Researcher: The target is an RCK N-terminal domain-containing protein from a Chloroflexota bacterium, possibly just one domain of it: MINDSSEDLTQIAKPQKILVVGGGKLGSKLVTDLSKDGHVLRVVENSLEKFSELSADLIESNSVSTMLGDYTDRHFWNQMNLNDIEILVAITESDSCNLYIAQIATHILRISKVFVLLSDDNLADVYKSFDFKVISISDLFVSSVKSYISIEEDV

The starting design is a 69-residue minibinder: MSAEKIWEKLIEIARKSKKLDAELYEKMFEALLSAGDDDAMEEFMRRALEEARGDPEVREEVEELLKEL

The predicted pose of the binder on its target:
Amino acid sequence: MINDSSEDLTQIAKPQKILVVGGGKLGSKLVTDLSKDGHVLRVVENSLEKFSELSADLIESNSVSTMLGDYTDRHFWNQMNLNDIEILVAITESDSCNLYIAQIATHILRISKVFVLLSDDNLADVYKSFDFKVISISDLFVSSVKSYISIEEDV
Amino acid sequence: MSAEKIWEKLIEIARKSKKLDAELYEKMFEALLSAGDDDAMEEFMRRALEEARGDPEVREEVEELLKEL
Repeated sequence: MINDSSEDLTQIAKPQKILVVGGGKLGSKLVTDLSKDGHVLRVVENSLEKFSELSADLIESNSVSTMLGDYTDRHFWNQMNLNDIEILVAITESDSCNLYIAQIATHILRISKVFVLLSDDNLADVYKSFDFKVISISDLFVSSVKSYISIEEDV
Repeated sequence: MSAEKIWEKLIEIARKSKKLDAELYEKMFEALLSAGDDDAMEEFMRRALEEARGDPEVREEVEELLKEL
């Protein structure tokens, strides 16, 4: 008997509400890709021109909302209503700023899953065992090259 | 010594460093005080001390501060 359940959709991710802080072009690419997966995105940037990479279609559909603010200011964070945010991603240009945002997100906002992009390998090593997820740019590049090599050798 | 006092001393040490971000440490400390989470205060303090110990400019002062733990 064929299993005719249309709801065998475990491959469809449950939509989540995600806050992305900074990142310019990287942030816009992440937001766009996650929106295509069905997630609802909020983007915080510190200057208006950083929003120029976001598609007007995404904003008009309410898949992506934008907010201009000083994300290094605790008053900014205290005024935001983030009770529905399940995931925060800190990808500003500054490792120290990303760590600050991650700590606010984890310990004041109590967001359950927090990702932090760090470019300094020493900082990444120091903070890897914290209760937020550290993502290292160099580790990602090395992993990607290794993965490419392995895939071609599997032939 | 309390985690709060260690944070205060660490911020003073960081102000002497060209590499450490004393303003960020200050913001972290203020945020942790606001949260009222003593375990997080101590955990972040230990990570910040480990970061600062990697800076040779202030390493001796950080090592002395670590003895207070």

Where does it sit?

Modeller: On a mostly helical surface. The binder's second helix lies against target T72, S96, Y100 and Q103, and its third against target L123, V126, Y127 and F130. All structures and binding effects here come from calculation, not experiment.

Researcher: How would you characterise the impact of F44H with R47W on the bound state?

Modeller: It is predicted to be destabilised. Binder F44 originally rests against target Q103, H107, F130 and F132, while binder R47 hydrogen-bonds to target S129 and the V126 backbone. Histidine is more polar and tryptophan cannot mimic arginine's bonding, so either could be responsible. The variant has no reliable pose.

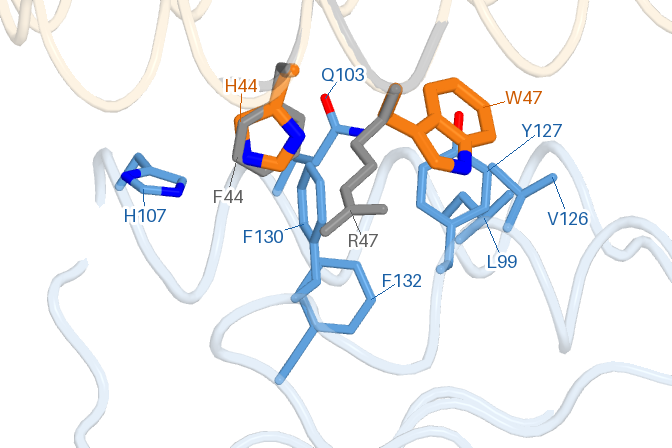
F44H and R47W overlaid on the earlier pose near target H107, V126 and F130, with old side chains gray, new ones orange and target residues blue. Only one of the repeated predictions is pictured each time, with dashes for its possible hydrogen bonds; the text goes by what most predictions agree on, which may be fewer bonds.

Researcher: Is the A40N, F44Y version a better binder than the starting design?

Modeller: No, it is predicted to be poorer, and its placement is uncertain. Binder A40 and F44 both touch target H107, and adding polar groups may disturb that packing.

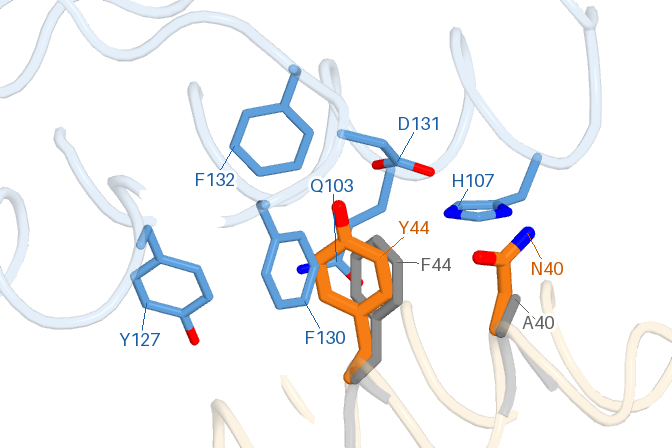
A40N and F44Y overlaid on the earlier pose near target Q103, H107 and F130.

Researcher: Does L24A make the binder stick better?

Modeller: No, predicted binding is worse, with no dependable pose. Binder L24 lies against target S96 and Y100, and alanine is probably too short to fill that space.

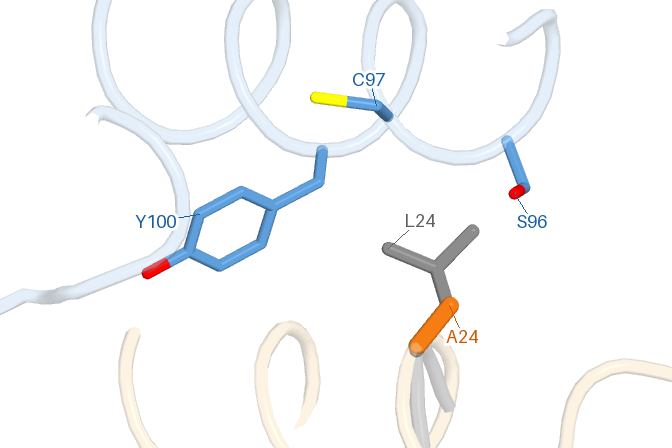
L24A overlaid on the earlier pose beside target S96, C97 and Y100.

Researcher: Does L24Q with E50L compromise recognition of the target?

Modeller: Yes, modelled recognition suffers. Glutamine puts a polar amide where leucine meets target Y100, while E50L changes the residue touching target V126. Without a trustworthy pose, the cause stays open.

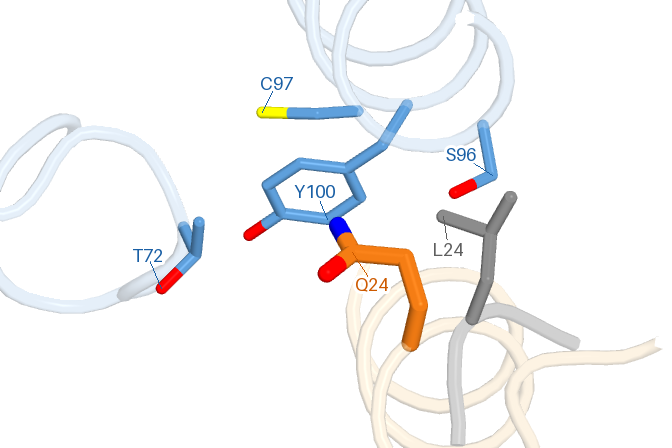
L24Q with target T72, S96, C97 and Y100.

Researcher: What do M28H and E43Q do to the bound state?

Modeller: They are predicted to destabilise it, leaving its geometry unclear. Binder M28 fits against target L99 and Q103, and binder E43 against target F130. A polar ring may replace flexible methionine poorly, but this pair cannot establish that.

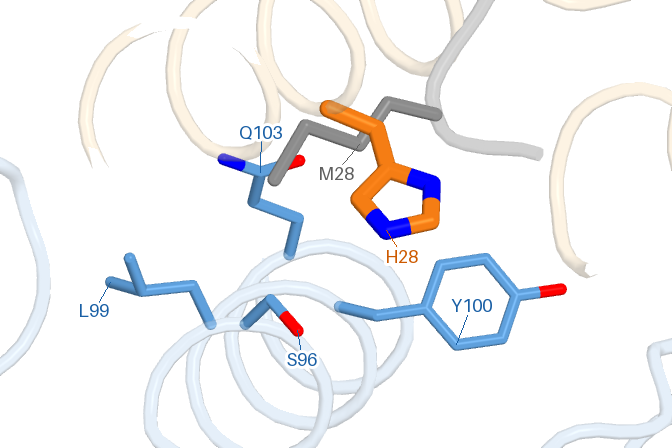
M28H with target L99, Y100 and Q103.

Researcher: Is the version with E43Q alone a better binder?

Modeller: No, it is computed to be poorer. Removing a negative charge near target D131 might seem helpful, yet the variant cannot be placed reliably. The contacts do not explain this.

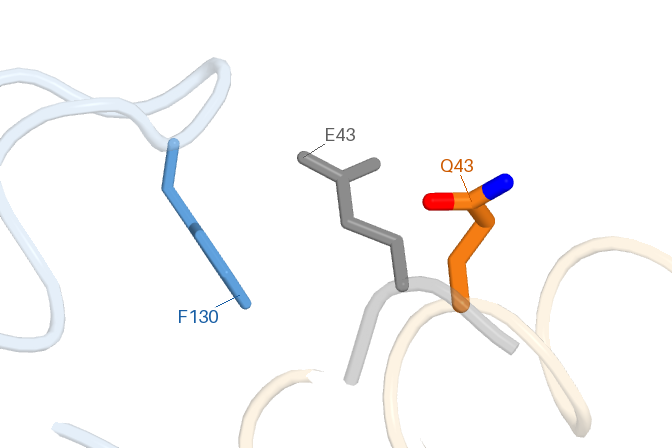
E43Q beside target F130.

Researcher: Does K27L improve binding?

Modeller: No, predicted binding worsens and the pose becomes uncertain. Binder K27 touches target Y100 and hydrogen-bonds to the side chain and backbone of target T72. Leucine cannot make those bonds, which probably matters. The starting sequence remains the working design.

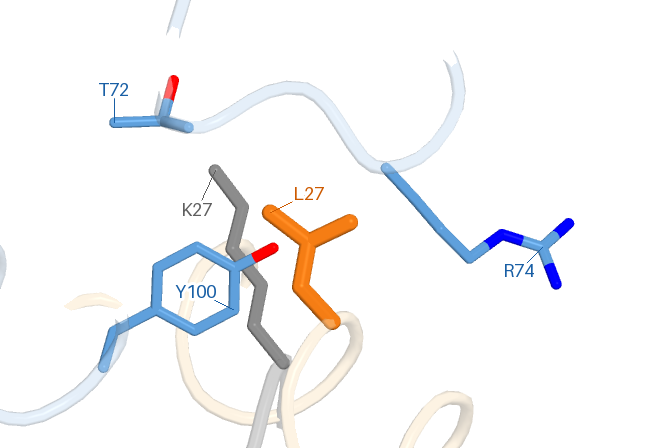
K27L with target T72, R74 and Y100.

Researcher: Does F44Q with E51Y compromise recognition?

Modeller: No, predicted recognition improves greatly, and both enter the working design. Binder Q44 trades aromatic packing for a hydrogen bond to target Q103. Where binder E51 touches target L123 and bonds to Y127, the tyrosine bonds to target D120 and spreads across N122, L123 and V126. A ring tipped with a hydroxyl plausibly suits this partly greasy, partly polar patch, though the mutations are not separated here.

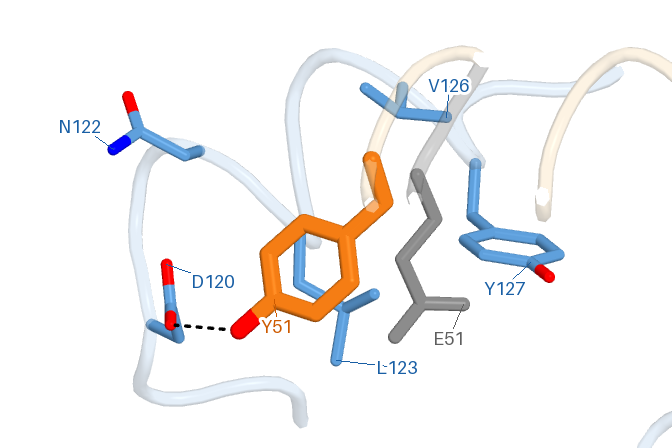
E51Y with target D120, N122, L123, V126 and Y127.

Researcher: How does G54Y affect the bound state?

Modeller: The prediction is stabilisation, so it is kept. Glycine makes no lasting contact, whereas tyrosine reaches target N122, probably extending the interface. Replacing glycine may also steady the helix. Elsewhere, binder D37 gains a salt bridge to target R110, and binder M28 leaves target L99.

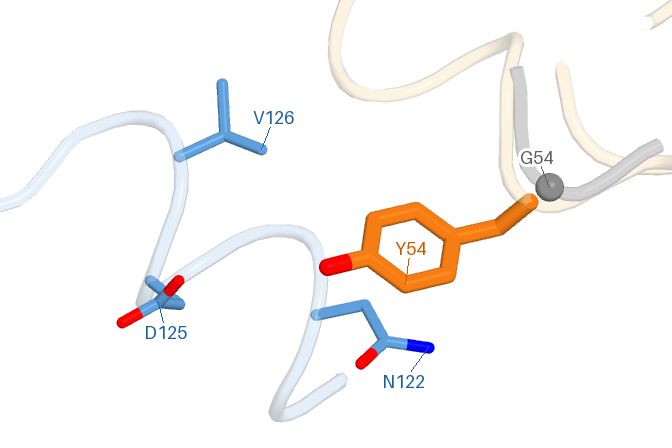
G54Y with target N122, D125 and V126.

Researcher: Is the Y51E, Y54G version better than the working design?

Modeller: No, it is predicted to bind far more poorly. Binder E51 regains its bond to target Y127, but the tyrosines' contacts with target D120 and N122 disappear. Binder Q44 is still present, so it apparently cannot sustain the gains alone. Both tyrosines stay.

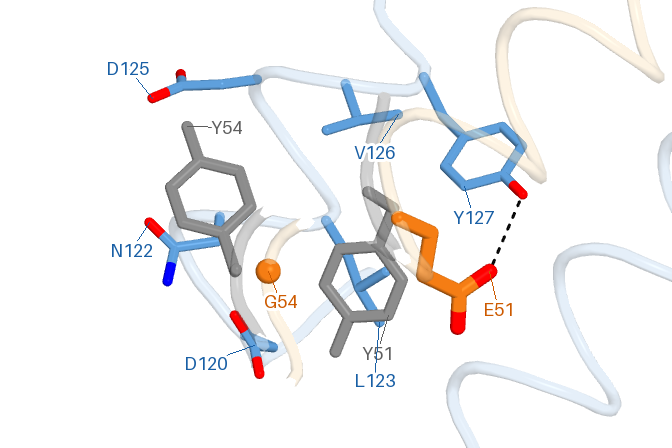
Y51E and Y54G with target D120, N122, L123 and Y127.

Researcher: Do K27Q and A31W make the binder stick better?

Modeller: No, modelled binding is much worse, with no credible pose. The lysine that bonds to target T72 is gone, and tryptophan may crowd the space beside target R74 where binder A31 sits. Either could contribute.

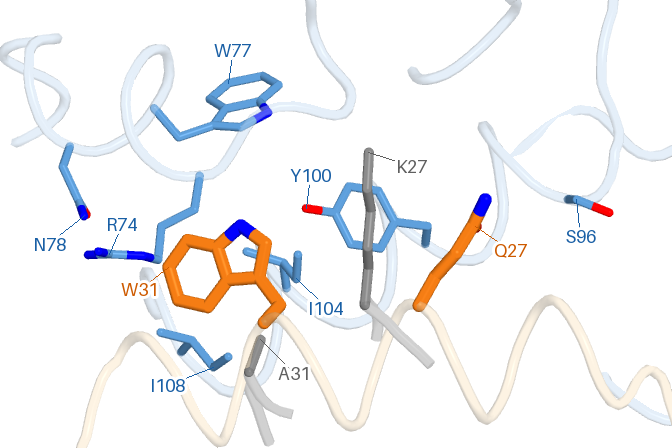
K27Q and A31W with target R74, Y100, I104 and I108.

Researcher: Does L24M with E43K compromise recognition?

Modeller: No, it is predicted to improve, and both are carried forward. Binder M24 keeps leucine's contacts with target T72, S96 and Y100, though not C97, and binder M28 returns to target L99. Binder K43 still touches target F130 and adds a salt bridge to D131. Charge complementarity is a plausible reason, but so is methionine's flexible fit.

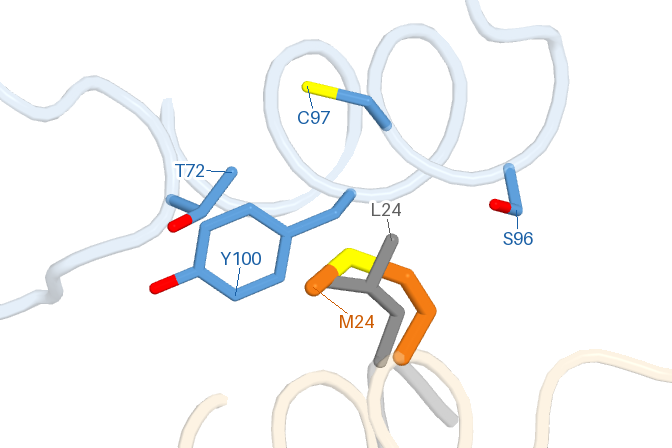
L24M with target T72, S96, C97 and Y100.

Researcher: How would you characterise the impact of A31L with R47A?

Modeller: The modelled bound state is stabilised, and both join the working design. Binder A31 only grazes the target, while leucine nestles against target Y100, Q103, I104 and I108. Binder A47 gives up arginine's bond to the target V126 backbone but still meets Y127 and F130. Binder K43 loses its salt bridge and binder Q44 its bond to target Q103, so better hydrophobic packing may outweigh the lost polar contacts.

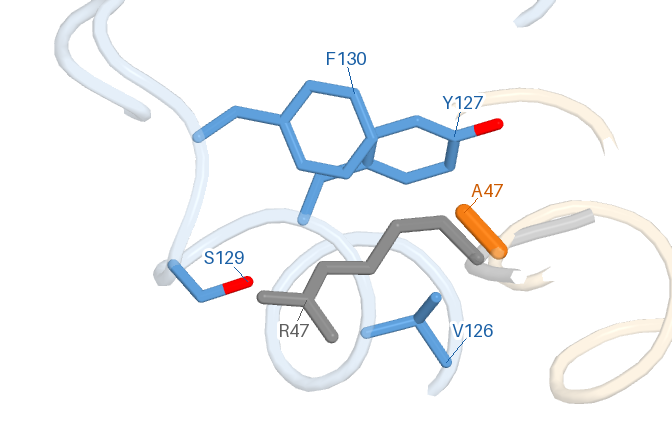
R47A with target V126, Y127, S129 and F130.

Researcher: Is the L31N, Q44F version a better binder?

Modeller: No, the predictions put them on par, and the working design stands. Binder N31 swaps much of leucine's packing for hydrogen bonds to target R74 and Q103. Binder F44 makes the opposite trade, losing a bond to target Y127 but adding contact with Q103, H107, F130 and F132. The effects may cancel, or both may be small.

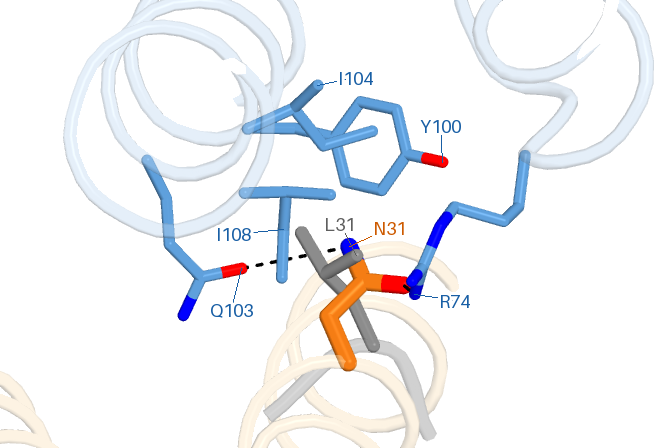
L31N with target R74, Q103 and I104.

Researcher: Does D21E with A47V strengthen binding?

Modeller: No, it is expected to weaken it. Binder D21, in a loop, both bonds to and rests against target S96, and the longer glutamate keeps only the bond. Valine adds contact with target V126, but binder K27 loses a bond to target T72. The larger side chains may shift the fit.

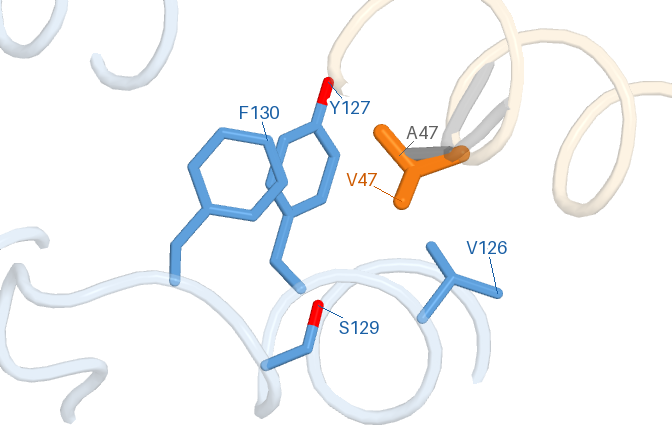
A47V with target V126, Y127 and F130.

Researcher: Does D21N with L31F compromise recognition?

Modeller: Yes, in the prediction it does. Binder N21 keeps the bond to target S96 but loses the packing and the charge. Binder F31 gains target R74 and H107 while losing Y100. The ring may fit less well than leucine, although the loop mutation could equally be responsible.

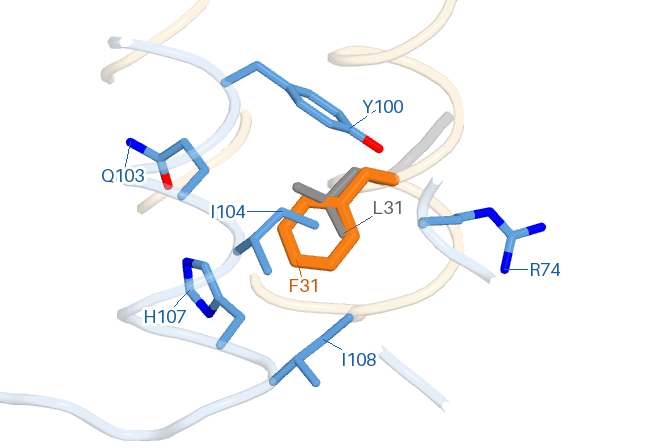
L31F with target R74, Y100, I104 and H107.

Researcher: What is the impact of D21Y and E50M on the bound state?

Modeller: It is computed to be destabilised. Binder Y21 touches target S96 and L123 without aspartate's hydrogen bond, and binder M50 meets target V126 just as glutamate does. Binder K27 and M28 also lose packing against target T72 and Q103, respectively. These losses may outweigh the added contact.

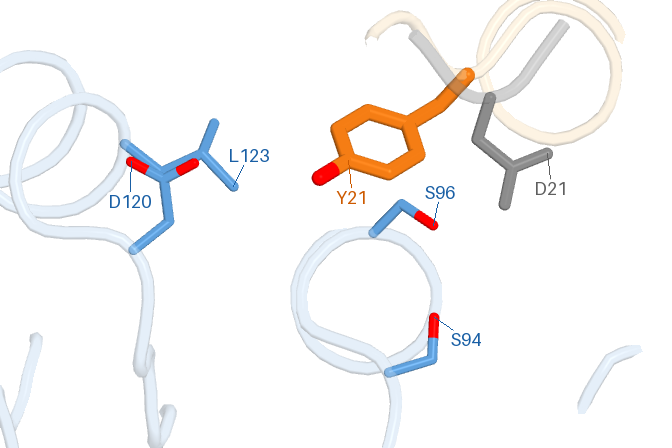
D21Y with target S94, S96, D120 and L123.

Researcher: Is the K27Q, L32F version better than the working design?

Modeller: No, it is predicted to be a poorer binder. Binder Q27 bonds to target Y100 instead of T72. Binder F32 keeps target H107 and adds Q103, but binder L31 loses target Y100 and binder A35 loses target H107. Losing the T72 bonds is a plausible cause, consistent with the other replacements of this lysine.

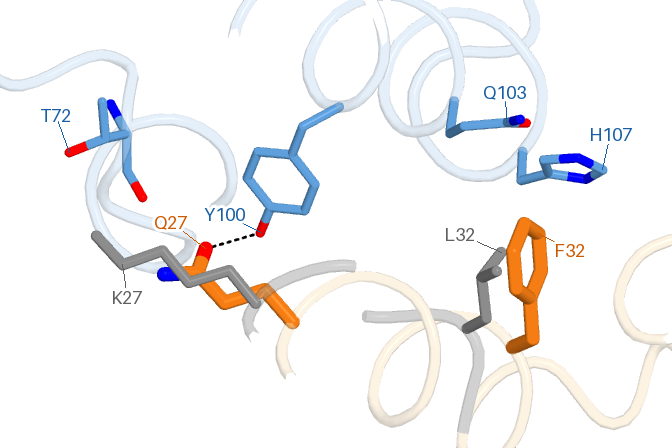
K27Q and L32F with target T72, Y100, Q103 and H107.

Researcher: Which design comes out best overall?

Modeller: The one carrying L24M, A31L, E43K, F44Q, R47A, E51Y and G54Y. It has a confidently modelled interface and is predicted to bind far better than the start: MSAEKIWEKLIEIARKSKKLDAEMYEKMFELLLSAGDDDAMEKQMRAALEYARYDPEVREEVEELLKEL

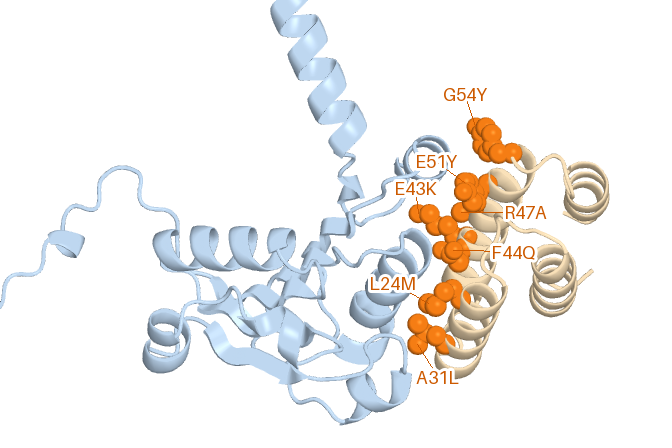
The whole final complex, with the target pale blue, the binder pale orange and side chains that differ from the start as orange spheres.

Researcher: What does this target want from a binder?

Modeller: Along the binder's second helix, the predictions favor lysine at 27 to bond with target T72, and sizeable hydrophobic side chains at 24 and 28 around target Y100. Leucine at 31 suits target I104 and I108, though asparagine paired with phenylalanine at 44 does about as well. Aspartate at loop position 21 appears preferred beside target S96, on evidence from paired mutations only.

Along the third helix, they favor tyrosines at 51 and 54, covering target D120, N122 and L123. Lysine at 43 and alanine at 47 accompany gains, but neither is isolated. The predictions argue against replacing binder K27, trimming position 24 to alanine or removing the tyrosines, and more tentatively against aromatic bulk at 31.